Mutating a Minibinder Against a Bacterial Monooxygenase

The target is a bacterial monooxygenase: MSAEQGTYDWVGIVMAKSAEGDSVARVLGRREDVEVIEQPSFWEIKARDRLVIDFDDVSEELGFEVDGYAIQHEMSTHYGRLVATDDALMLFSDPLEAMEHLSR

The starting binder is an 83-residue minibinder: GEFELDIEILKEKNGYYFVRITLSYEDENGEFNQSNTVIPAKDLKKIDKLKEELKKYIEENYGENIEKLTPLEFQDKVEELLQ

Backbone model:
């Protein structure tokens, strides 16, 4: 009975309250399908199925260019399969879906 | 640095085992860090050995500097060991 609870899985990240982390939380928090939970020392940002962190969006919000490494440095926790592309970090609850975005 | 690894087979789907791997550690500031990902795998023997091999890799390559291991680097190594 409980084995089929939640037919879709959450993905999420926990971001430090740094310039980068604040910017990610603000950018992602504008989306209707993303839940941002503010805690005293960090942001928890989660969504069902997938989450996309567009580098240009974060850079625009932040006021200078950032890449996936800079964002990951401020990420203390993540849930889901993480994929880095030239343009975004993506998280997927279905690891087979994540494989469709692995191009090198 | 000290860390914990947890390996769990969540389910089987489309000929794969969906394996959840969790790495947890306390950083220099005393804050808890966790990487929690799910990787598809086909070989139960590799899954059975994953914890030991991953622990050895992290200890040998990062040791006291575990905070230098990014979530992507962690995932990449897990995927390599499961393939």
């Amino acid at each position: 009975m409980s084995a089929e609870q939640g037919t879709y899985d959450w993905v999420g990240i926990v971001m430090a309250k740094s310039a980068e982390g604040d910017s990610v939380a603000r950018v992602l928090g504008r989306r209707e399908d993303v839940e941002v939970i503010e805690q005293p020392s960090f942001w928890e940002i989660k969504a069902r199925d997938r989450l996309v962190i567009d580098f240009d969006d974060v850079s625009e919000e932040l006021g200078f260019e950032v890449d996936g490494y800079a964002i990951q440095h401020e990420m203390s926790t993540h849930y889901g399969r993480l994929v880095a592309t030239d343009d975004a970090l993506m998280l997927f609850s279905d690891p087979l879906e994540a494989m469709e975005h692995l191009s090198r | 640095g000290e860390f914990e690894l947890d390996i769990e087979i969540l389910k089987e789907k489309n000929g794969y085992y969906f394996v959840r791997i969790t790495l947890s550690y306390e950083d220099e500031n005393g804050e808890f860090n966790q990487s929690n990902t799910v990787i598809p795998a086909k070989d139960l023997k590799k899954i059975d050995k994953l914890k030991e091999e991953l622990k050895k890799y992290i200890e040998e390559n990062y040791g006291e500097n575990i905070e230098k291991l990014t979530p992507l680097e962690f995932q990449d190594k897990v995927e390599e060991l499961l393939q």

None of these binders has been made or tested; all structures and binding effects are predictions.

Q: Would swapping the starting binder for the Phe32→Tyr + Thr37→His + Thr70→Asn variant improve predicted binding?

A: No, it is a setback. Two mutations enlarge side chains in the binder's third strand, and the other alters a loop. Neither design has a reliable placement on the target, so no contacts explain the difference. The starting binder remains the baseline, the design to beat.

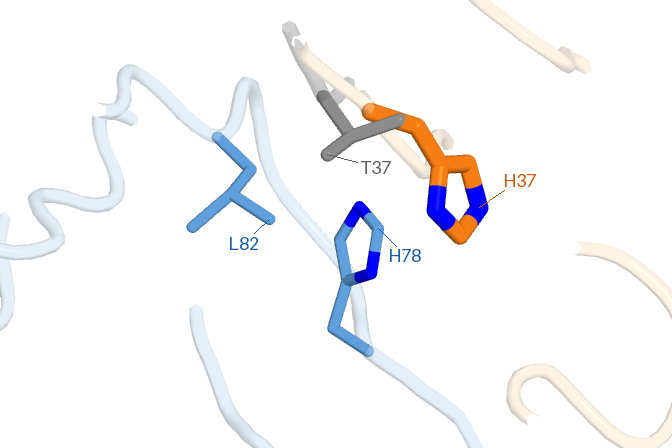
Thr37→His near target His78 and Leu82, with the old binder laid onto the new pose, the old side chain gray, the new one orange and target residues blue. The close-ups each come from a single predicted structure, whose polar contacts are dashed; the description keeps to bonds found in a majority of the models.

Q: Is predicted binding preserved in the Pro40→Val variant?

A: Preserved and greatly improved. The binder now takes a definite position, with Val40 of its third strand against Pro95 and Leu96 in a target helix. Proline lacks a backbone NH and fits poorly in many strands, whereas valine favors them, so the gain may reflect both a more regular strand and a good hydrophobic fit. This variant becomes the baseline.

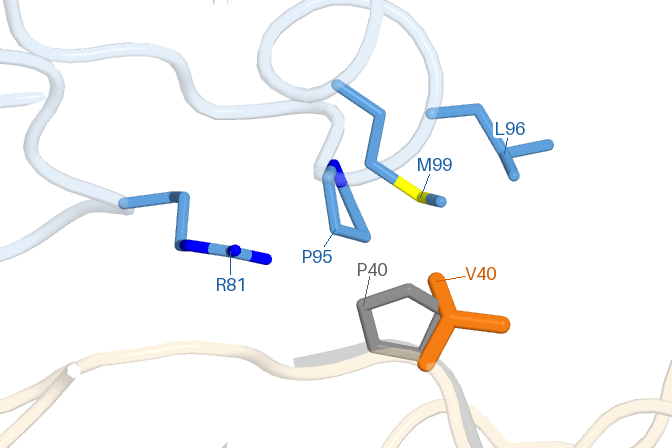
Pro40→Val with target Arg81, Pro95, Leu96 and Met99.

Q: What does Asn33→His do to the modelled interaction?

A: It tightens it. Both residues rest against target Ser76 from the third strand, and the histidine ring may offer a better surface. Binder Asn36, however, loses hydrogen bonds to target His78, so the contacts do not readily explain the gain. His33 is carried forward.

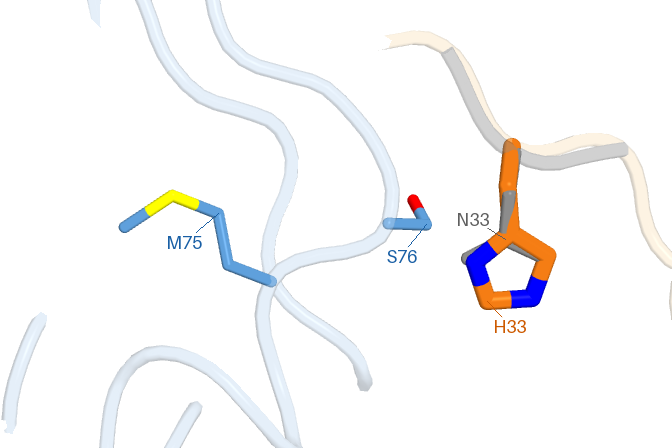
Asn33→His with target Met75 and Ser76.

Q: Would trading the baseline for the His33→Ile variant improve expected binding?

A: No, it sets the design back. Isoleucine still touches target Ser76, but a purely hydrocarbon side chain may suit that small polar neighbor less well than histidine does. His33 stays.

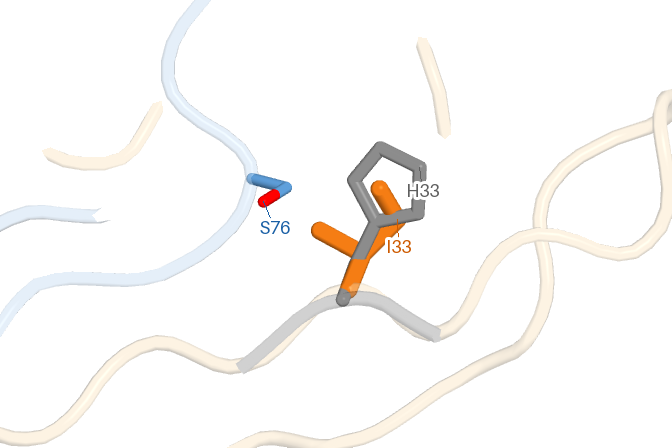
His33→Ile with target Ser76.

Q: Does predicted binding hold up in the Gln34→Arg variant?

A: No, it is sharply reduced. The backbone of binder Gln34 hydrogen-bonds to the backbones of target Ser76 and His78, pairing the third strand with a target strand. With arginine, the binder has no dependable placement. Arginine can make the same backbone bonds, so the cause is unclear. The baseline stands.

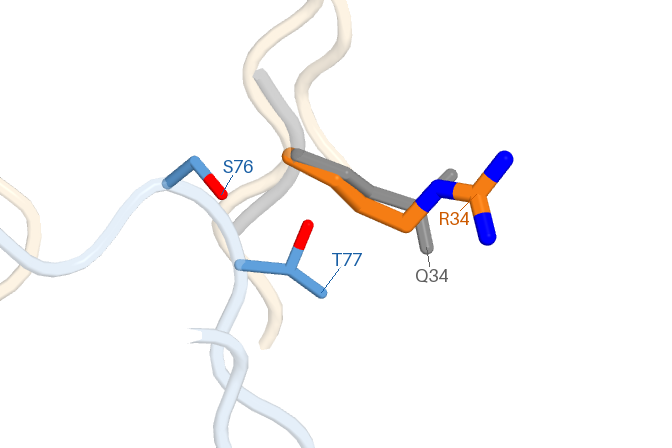
Gln34→Arg with target Ser76 and Thr77.

Q: How does Ser35→Asn affect the computed interaction?

A: It loosens it considerably. Ser35, in the third strand, touches target His78 and hydrogen-bonds to it. Asparagine keeps the touch but loses the bond, perhaps because its polar atoms reach too far. Binder Arg20 also loses its contact and hydrogen bond with target Tyr79. New hydrogen bonds, from binder Gln34 to Tyr79 and from binder Asn36 to the His78 backbone, apparently do not compensate. Ser35 stays.

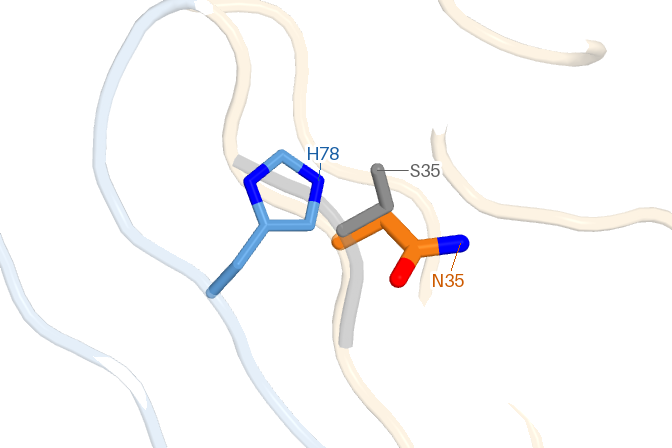
Ser35→Asn with target His78.

Q: Is the Glu79→Gln variant expected to bind better than the baseline?

A: No, it is a large setback. Glu79, in the binder's second helix, forms a salt bridge with target Arg81. Glutamine has nearly the same shape but no charge, and the binding geometry becomes uncertain. This suggests that the charge matters, and the mutation is dropped.

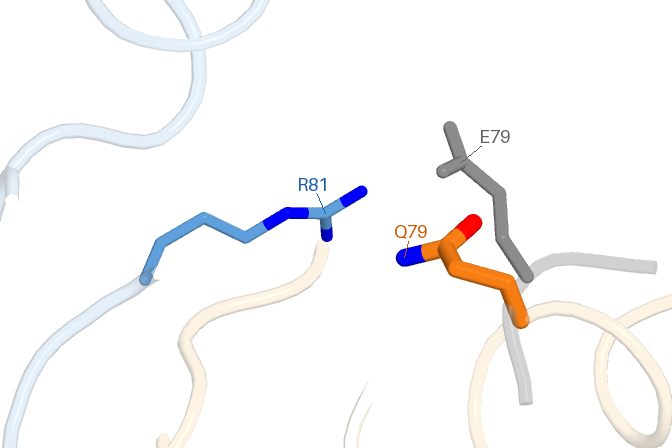
Glu79→Gln with target Arg81.

Q: Is modelled binding preserved in the Gln75→Met variant?

A: No, it falls steeply. Gln75, also in the second helix, lies against target Arg81 and Leu82 and hydrogen-bonds to the Leu82 backbone. Methionine has a similar length but no amide to make that bond, which may be why the variant finds no convincing fit. Gln75 is retained.

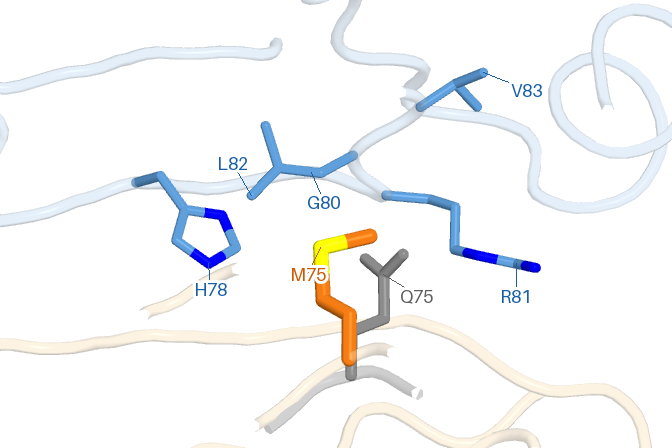
Gln75→Met, laid onto the earlier design's pose, with target His78, Gly80, Arg81, Leu82 and Val83.

Q: What does Ser35→Val do to the predicted interaction?

A: It weakens it greatly, leaving the binder without a settled position. Valine suits strands, but it adds bulk and removes the hydroxyl that bonds to target His78. Strand preference alone seems insufficient here, and the baseline is unchanged.

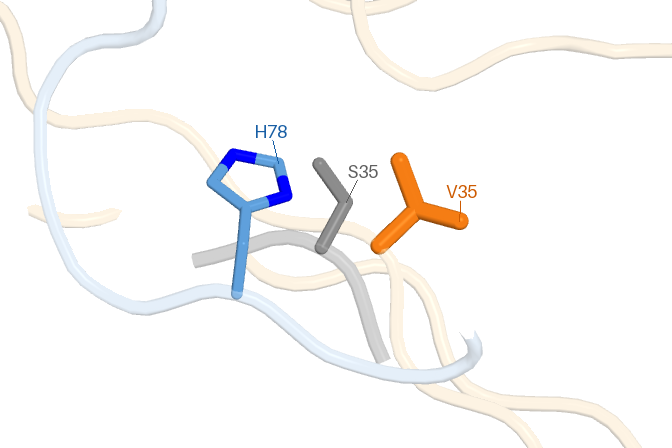
Ser35→Val with target His78.

Q: Would adopting Gln34→Met improve computed binding?

A: No, it is a lateral change. Methionine keeps the backbone bonds to target Ser76 and His78 and adds a contact with target Thr77, to no evident benefit. Pairing through the backbone can evidently tolerate a different side chain. The baseline keeps Gln34.

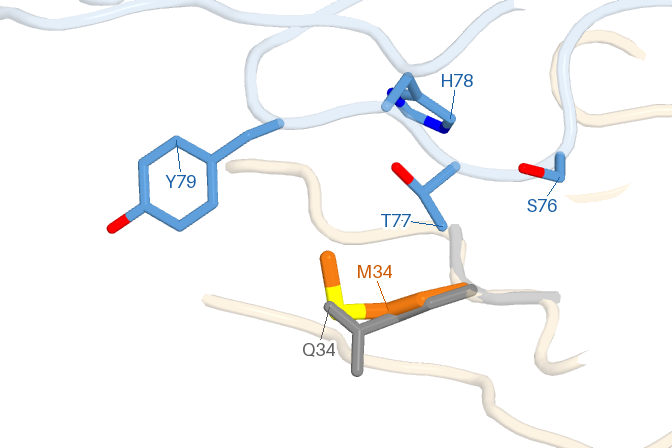
Gln34→Met with target Ser76, Thr77, His78 and Tyr79.

Q: Does the Ser35→Asp variant preserve predicted binding?

A: No, it is much reduced, and the arrangement of the complex becomes doubtful. Aspartate might seem a natural partner for target His78, but it is larger than serine, normally cannot donate a side-chain hydrogen bond, and carries a charge that is costly to bury. Any of these could be responsible. Serine stays.

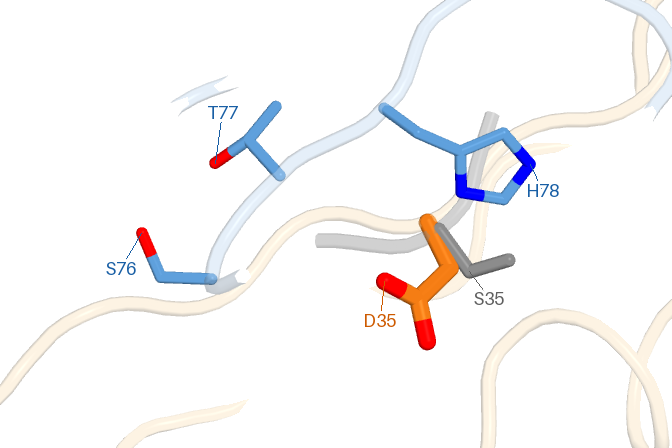
Ser35→Asp with target Ser76, Thr77 and His78.

Q: What effect does Glu79→Ser have on the modelled interaction?

A: It loosens it severely, and no trustworthy placement remains. Short, neutral serine cannot replace the salt bridge to target Arg81. Like the glutamine result, this points to a need for negative charge, and the mutation is discarded.

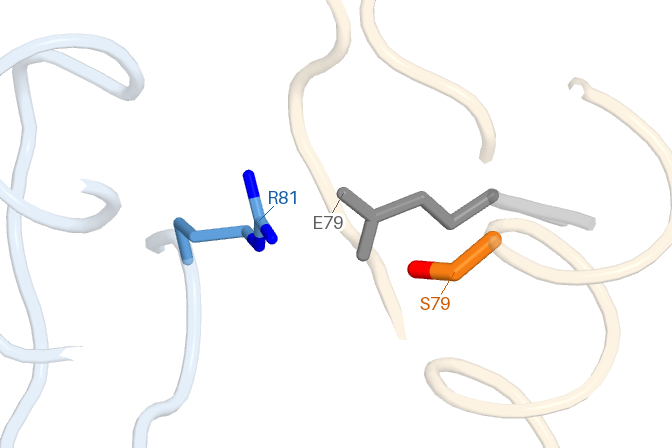
Glu79→Ser, laid onto the earlier design's pose, with target Arg81.

Q: Would swapping the baseline for the Leu10→Met variant improve predicted affinity?

A: No, it is about the same. Either side chain reaches from the binder's first strand to target Tyr8, as befits hydrophobic residues of similar size. Binder Gln34 picks up a contact with target Thr77, with no apparent gain. Leu10 stays.

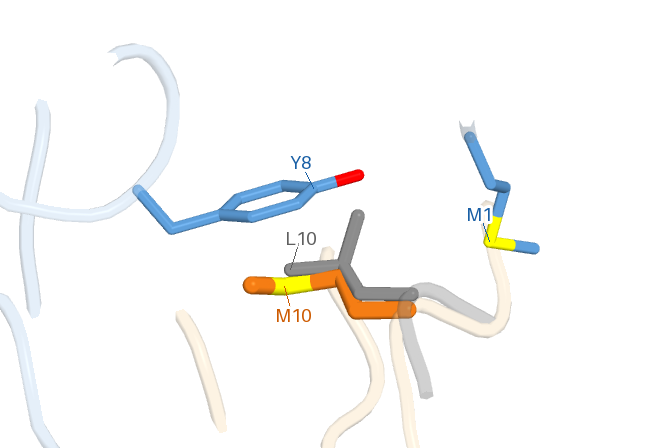
Leu10→Met with target Met1 and Tyr8.

Q: Is computed binding preserved in the Phe32→Asn + Val40→Thr + Gln75→Glu variant?

A: No, it drops sharply, and the binder cannot be placed with confidence. Phe32 only grazes target Ser76 in the baseline, while the other two sites are more involved. Threonine would bring a hydroxyl to the hydrophobic target residues Pro95 and Leu96, and glutamate cannot donate a hydrogen bond to the target Leu82 backbone as glutamine can. This step cannot apportion the blame, and none of its mutations is kept.

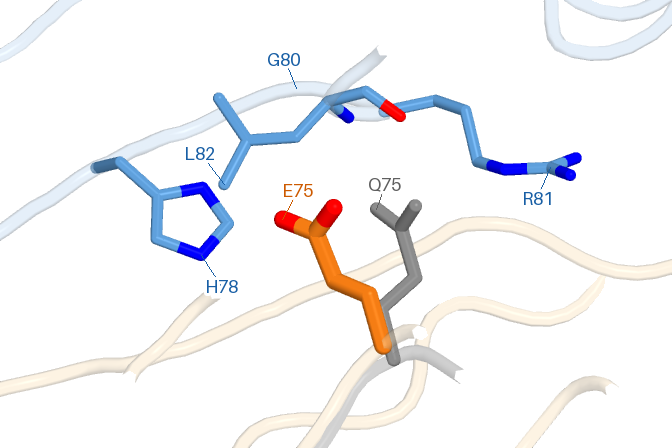
Gln75→Glu, laid onto the earlier design's pose, with target His78, Gly80, Arg81 and Leu82.

Q: What does Val78→Ala do to the predicted interaction?

A: It tightens it. Neither residue at this second-helix position touches the target consistently, and binder Ile39 loses its contact with target Arg81, so the contacts offer no clear reason. Alanine favors helices more than valine does and may steady the one carrying Gln75 and Glu79. Ala78 joins the baseline.

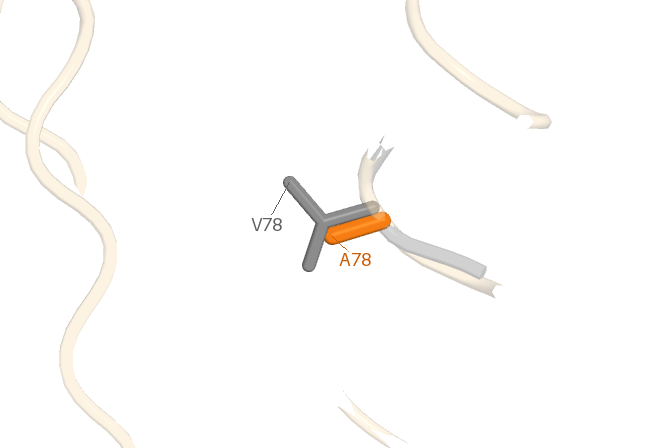
Val78→Ala, with no target residue close enough to be drawn.

Q: Would replacing the baseline with the Gln34→Arg + Asn36→Glu + Glu79→Asp variant improve modelled binding?

A: Yes, it is an improvement. Arg34 keeps the backbone bonds to target Ser76 and His78 and adds contact with target Thr77. Further along the third strand, Glu36, like the asparagine before it, pairs with the backbones of target His78 and Gly80 and leans on target Tyr79. Asp79 maintains the salt bridge to target Arg81 with a shorter side chain. Binder Ser35 sits less snugly against His78 but retains its hydrogen bond.

Gln34→Arg alone is strongly unfavorable in an earlier baseline, so context appears to matter. Glu36 lies on the same face of the strand and might offset the arginine's charge, and Ala78 is now present too. No single mutation can be credited, and all three are carried forward.

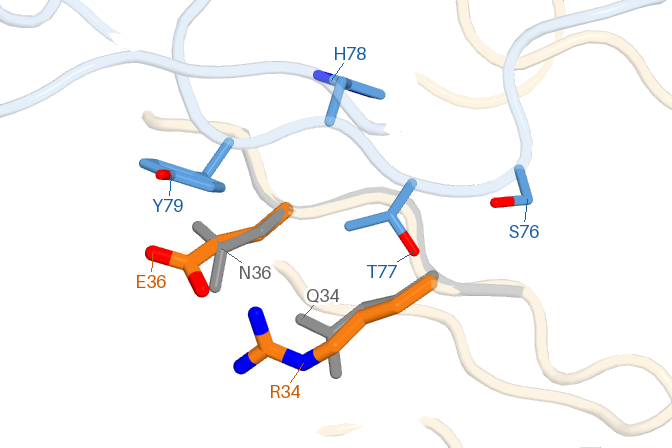
Gln34→Arg + Asn36→Glu with target Ser76, Thr77, His78 and Tyr79.

The best design overall carries Asn33→His + Gln34→Arg + Asn36→Glu + Pro40→Val + Val78→Ala + Glu79→Asp. Its interface is confidently modelled, and it is predicted to bind far better than the starting binder.

Its sequence is: GEFELDIEILKEKNGYYFVRITLSYEDENGEFHRSETVIVAKDLKKIDKLKEELKKYIEENYGENIEKLTPLEFQDKADELLQ

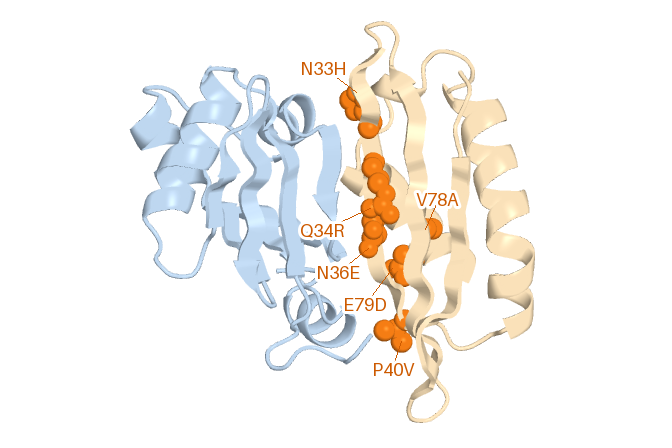
The whole final complex, with the target pale blue, the binder pale orange and side chains that differ from the start as orange spheres.

Against this target, the predictions favor a binder strand whose backbone, at positions 34 and 36, pairs with target Ser76, His78 and Gly80. Those two side chains can vary, though arginine at 34 is favored only in the design that also has Glu36, Ala78 and Asp79. Between them, position 35 calls for serine's small hydroxyl facing target His78, and histidine is the preferred residue tried at 33, beside target Ser76. Hydrophobic binder residues Phe18, Val38 and Val40 together cover the target patch of Pro95, Leu96 and Met99.

On the binder's second helix, the predictions favor glutamine at 75 to bond with the target Leu82 backbone, an acidic residue at 79 for target Arg81, and alanine over valine at 78. Binder Pro71 and Leu72 add contacts at target Gln72, though no step tests them. The changes to avoid, by these predictions, are proline at 40, isoleucine at 33, asparagine, valine or aspartate at 35, methionine at 75, and loss of the negative charge at 79.